# Minibinder substitutions against a DUF2147 domain-containing protein

The target was a DUF2147 domain-containing protein from Gammaproteobacteria.

Target sequence: MSRLRVLLGTLLFLAASLAHASAEDFLGYWKNQDARGLVKFLQVKVERGKPMVRAYGRCQKNDCYWGGVEAMAFAPHERADLEKEANAVGAYFGDANAKGILILTPGSRRTLNVELFAQFPKSDLTNVHKRYTFVPAPELEGK

Starting binder sequence: MSEFEELARLDDAARFKVFEEFDRQLERDPEFRRAAEEARERAQRGEEDYDAAIFRLLREFDR

All structures and binding effects described here were computed, not measured.

## Helix 2 and the polar contacts around it

The first design combined F19A and F22L, and predicted binding was greatly reduced. In binder helix 2, Phe19 had packed against target Tyr56 and Tyr65, and Phe22 against Tyr65. Without these rings the binder could not be placed reliably, though the paired change left their separate roles unclear.

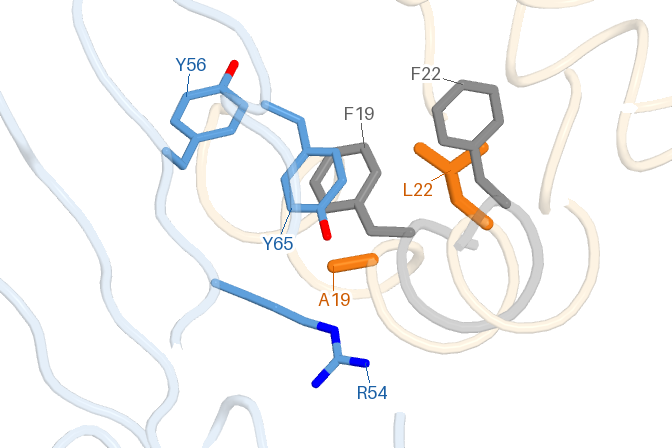
F19A and F22L near target Arg54, Tyr56 and Tyr65, with old side chains in gray, new ones in orange and target residues in blue. Each close-up shows one of several predicted models, with close polar atoms joined by dashes; the discussion ignores those that don't recur across predictions.

E20Q, also in helix 2, brought a large predicted loss. Glu20 had hydrogen-bonded to target Tyr29 and Gln43, formed a salt bridge with Lys45 and rested against Arg54. The similarly sized glutamine only grazed target Tyr29, Glu141 and Gly142, suggesting that this polar patch favored a carboxylate.

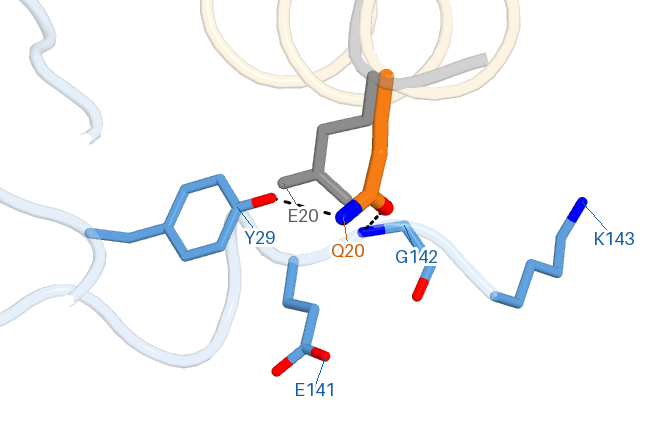
E20Q near target Tyr29, Glu141, Gly142 and Lys143, with the old binder laid onto the new pose.

With Q44G in helix 3, predicted binding was essentially unchanged. Gln44 had hydrogen-bonded to target Asp95 and lain against Asp95 and Asn97, whereas glycine merely brushed Gln60 and Asn97. Those glutamine contacts apparently added little, and the parent sequence was retained.

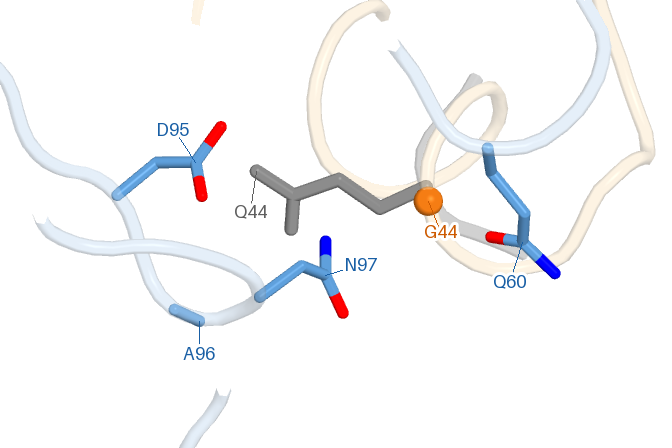
Q44G near target Gln60, Asp95, Ala96 and Asn97.

D23L was predicted to weaken binding severely. From helix 2, Asp23 had formed a salt bridge with target Arg54 and both hydrogen-bonded to and packed against Tyr65. Leucine could supply neither polar interaction, which may explain why no dependable binding mode emerged.

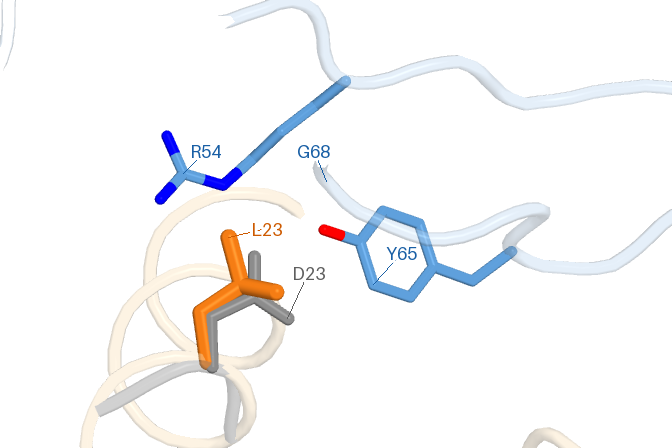
D23L laid onto the parent's pose, near target Arg54, Tyr65 and Gly68.

The D49E design was far less likely to bind, by the model. Asp49, in the binder loop before helix 4, had hydrogen-bonded to target Asn62, and the variant's placement was uncertain. Glutamate kept the charge, so its extra length may have disturbed the loop, but that contact alone hardly explained so large an effect.

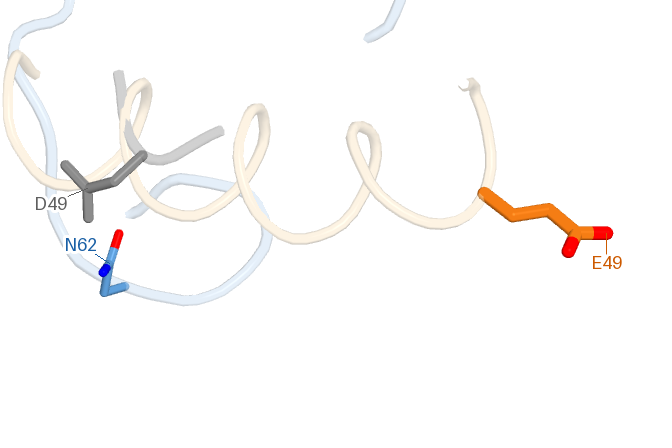
D49E laid onto the parent's pose, near target Asn62.

## The helix 2 face along the target's aromatic residues

F19D was expected to reduce affinity sharply. It put a small, charged side chain where the binder's phenyl ring had met target Tyr56 and Tyr65, and no credible complex resulted. Lost packing and the cost of burying a carboxylate were both plausible causes.

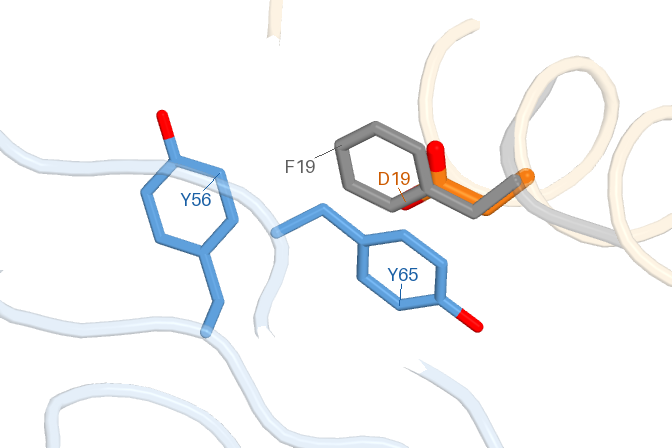
F19D laid onto the parent's pose, near target Tyr56 and Tyr65.

Predicted binding also fell steeply with D23A. Alanine could not reproduce the aspartate's bonds to target Arg54 and Tyr65, and the binder's position was unresolved. Since small and bulky nonpolar replacements fared alike, missing polar interactions seemed a better explanation than crowding.

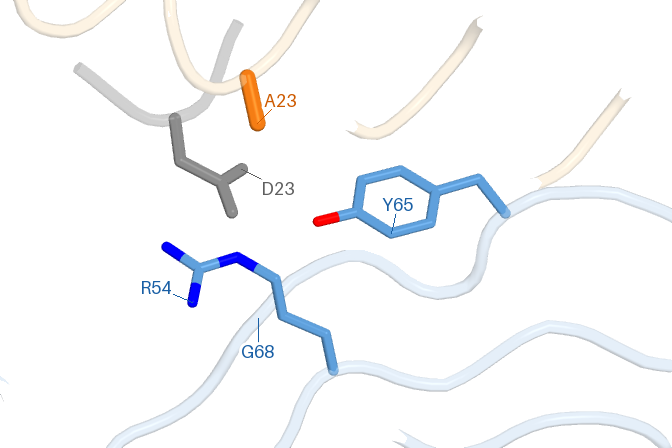
D23A near target Arg54, Tyr65 and Gly68.

F19I produced a large predicted loss, with no trustworthy pose. Isoleucine kept the position hydrophobic, but it branches near the backbone and has no flat face. Target Tyr56 and Tyr65 therefore appeared to need the shape or reach of a ring.

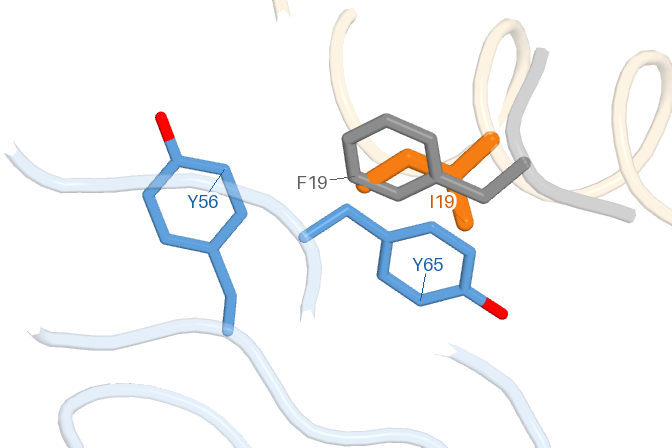
F19I near target Tyr56 and Tyr65.

F16A made binding much less likely, by the model. Binder Phe16 had rested on target Tyr29, Phe41, Gln43 and Arg54. A methyl group probably left too much of that broad surface uncovered, and the variant could not be positioned with confidence.

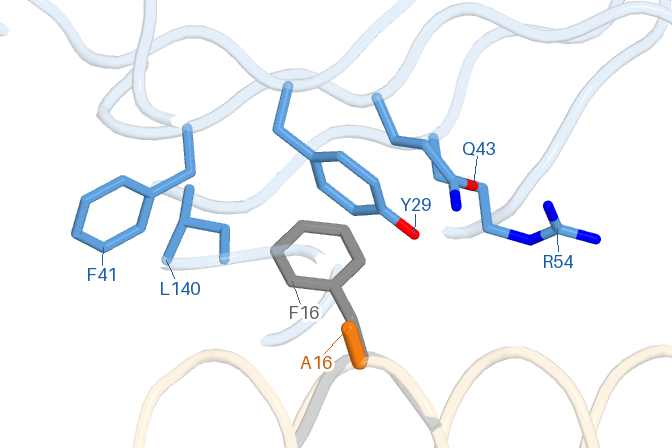
F16A laid onto the parent's pose, near target Tyr29, Phe41, Gln43, Arg54 and Leu140.

F22L on its own was predicted to weaken binding greatly. Leucine replaced the ring that had leaned on target Tyr65, and the binding mode became uncertain. This substitution was thus sufficient for a loss like that of the first design, perhaps because leucine fitted the tyrosine less well.

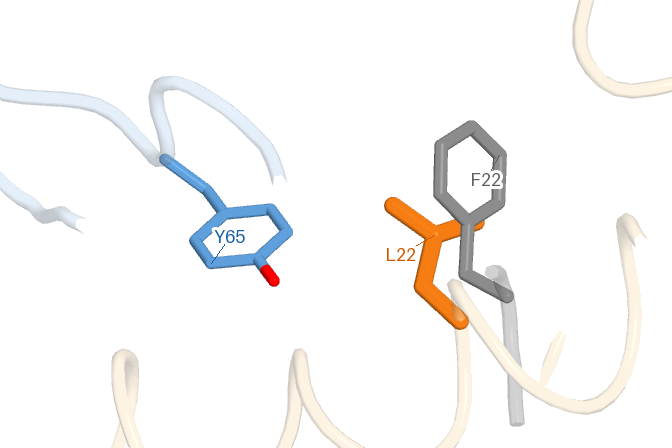
F22L near target Tyr65.

## The start of helix 2 and its neighboring contacts

Together, A13V and R40T reduced predicted binding. In helix 2, Ala13 had only skimmed the target from Glu139 to Gly142, while valine packed against Phe41 and Leu140. In helix 3, threonine gave up Arg40's salt bridge with target Asp95 and made only faint contact with Asp95 and Asn97.

Elsewhere, binder Asp12 reached target Phe41, Glu20 paired with Arg54, and Asp23 hydrogen-bonded to the Gly68 backbone. The lost salt bridge may have outweighed these additions, but neither substitution was tested alone.

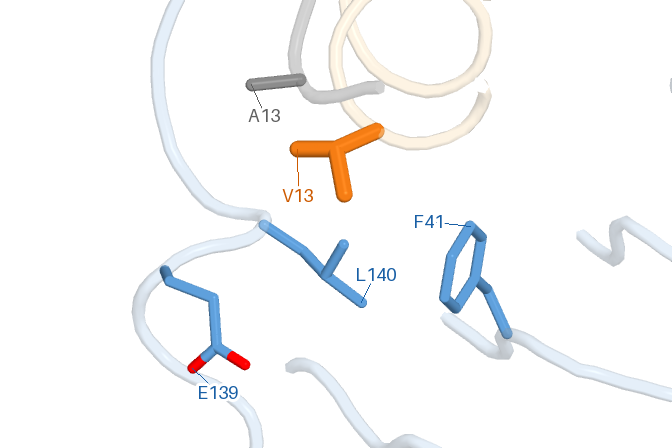
A13V near target Phe41, Glu139 and Leu140, with the old binder laid onto the new pose.

D12I was expected to enhance affinity. Asp12 in helix 2 had packed only against target Leu140, whereas isoleucine also engaged Phe41 and Tyr56. A nonpolar side chain probably suited this hydrophobic patch better than a charge that prefers water. This design became the parent sequence.

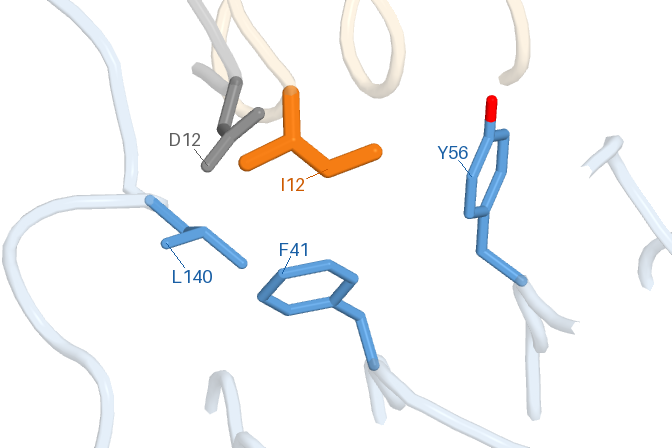
D12I near target Phe41, Tyr56 and Leu140.

Pairing F19L with D23S gave a large predicted loss and no reliable complex. Leucine removed the ring against target Tyr56 and Tyr65, while serine could not preserve the salt bridge with Arg54. Earlier single substitutions at both positions suggested that either could have been responsible.

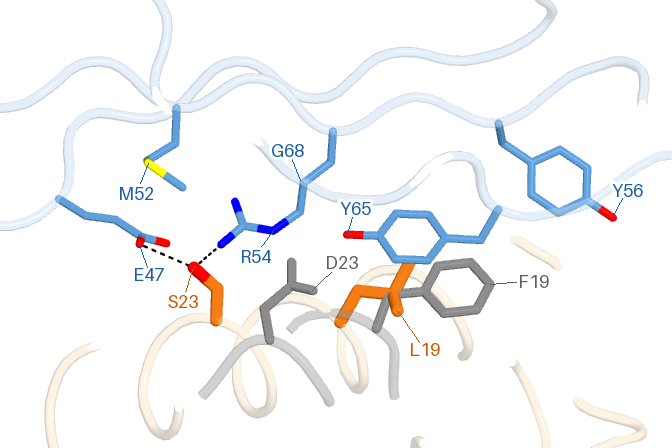
F19L and D23S near target Glu47, Met52, Arg54, Tyr56, Tyr65 and Gly68.

With R15K and R45L, predicted binding was improved. Lys15 in helix 2 kept the arginine's hydrogen bond to target Tyr56 and added packing against it. Binder position 45, in helix 3, had no consistent target contact before or after. Meanwhile, binder Ile12 lost touch with target Leu140, and Phe16 with Arg54 and Tyr56. These mixed changes did not clearly explain the gain or assign it to either substitution. Both entered the parent sequence.

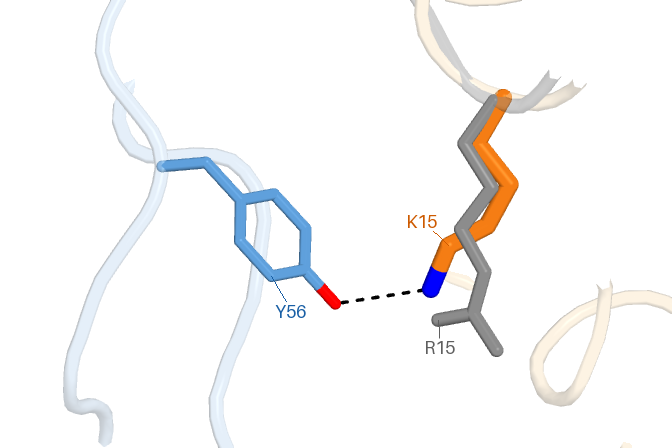
R15K near target Tyr56.

## The binder's aromatic side chains and helix 3

F22S was expected to reduce affinity greatly. Small, polar serine offered little to replace the phenyl ring against target Tyr65, and the binder had no well-defined placement. As with leucine, lost aromatic packing was the likely cause.

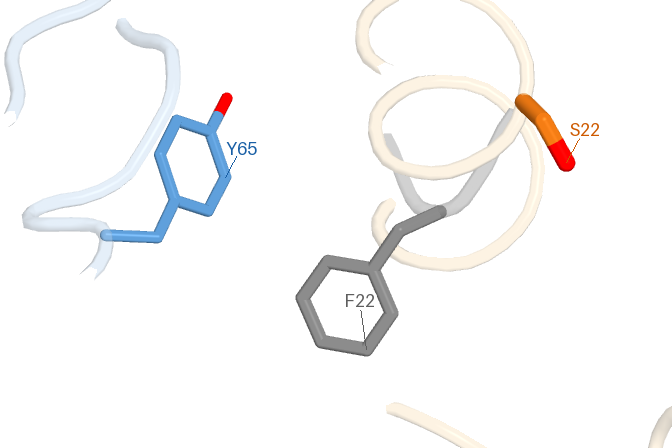
F22S laid onto the parent's pose, near target Tyr65.

F16W was predicted to strengthen binding. Tryptophan kept the phenylalanine's contacts with target Tyr29, Phe41 and Gln43, extended to Arg54, Tyr56 and Leu140, and hydrogen-bonded to Gln43. Its larger ring system and indole NH seemed well matched to a broad, partly polar surface that alanine had served poorly.

Binder Ile12 also regained target Leu140, although Lys15 stopped packing on Tyr56 and Glu20 lost its salt bridge with Lys45. F16W was carried into the parent sequence.

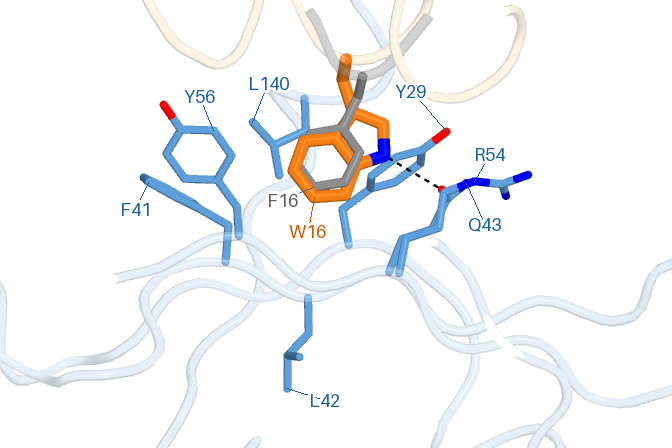
F16W near target Tyr29, Phe41, Leu42, Gln43, Arg54, Tyr56 and Leu140.

The design with F22V and R40Y was far less likely to bind, by the model. Valine lost Phe22's packing on target Tyr65 and found no lasting partner. Binder Arg40, which in this parent hydrogen-bonded to the Tyr65 backbone, gave way to a tyrosine resting on target Asp95.

Binder Trp16 gained contact with target Leu42 and Ala55, but Gln44 lost hydrogen bonds to Asp95 and Asn97. Previous results at position 22 made F22V a plausible cause, though R40Y may have contributed.

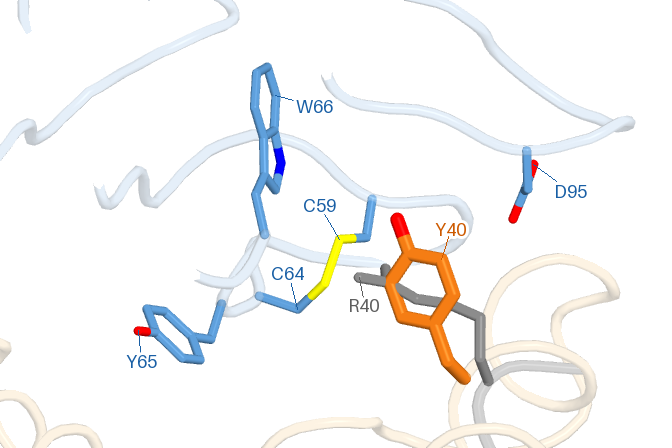
R40Y near target Cys59, Cys64, Tyr65, Trp66 and Asp95.

F19T led to a large predicted loss and an uncertain pose. Short, branched threonine presumably could not span target Tyr56 and Tyr65 as phenylalanine had. Even alongside Ile12 and Trp16, the binder appeared to depend on this ring.

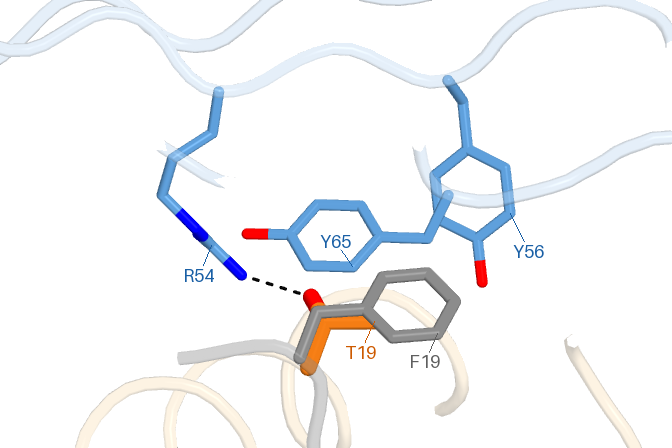
F19T near target Arg54, Tyr56 and Tyr65.

## The interface as a whole

The best design carried D12I, R15K, F16W and R45L. Its predicted binding was greatly improved over the starting design, and its interface was modelled with confidence.

Final binder sequence: MSEFEELARLDIAAKWKVFEEFDRQLERDPEFRRAAEEARERAQLGEEDYDAAIFRLLREFDR

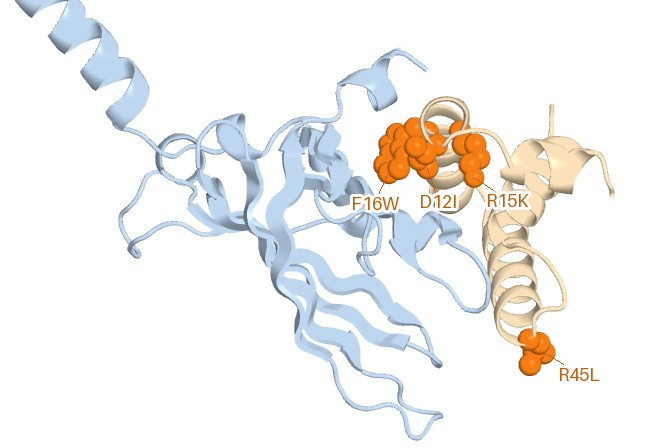
The final complex, with the target in pale blue, the binder in pale orange and side chains that differ from the start as orange spheres.

The predictions favored an aromatic face on binder helix 2: tryptophan at 16 over target Tyr29, Phe41 and Gln43, phenylalanine at 19 against Tyr56 and Tyr65, and phenylalanine at 22 against Tyr65. Every design that removed one of these rings had much weaker predicted binding, even with a hydrophobic replacement. Beside them, nonpolar Ile12 was preferred to aspartate against target Phe41, Tyr56 and Leu140.

The model also favored keeping binder Glu20 near target Gln43 and Arg54, Asp23 against Arg54 and Tyr65, and Asp49 beside Asn62. It argued against neutralizing the first two or lengthening the last. Binder Lys15 and Leu45 were supported only as a pair, and Arg40 seemed worth retaining, though it was never changed alone. Binder Glu27, paired with target Arg48, and the helix 4 residues Tyr50, Asp51 and Ile54, around target Cys64 and Tyr65, went untested. Binder position 44 tolerated glycine, while the clearest predicted gains came from fuller packing at positions 12 and 16.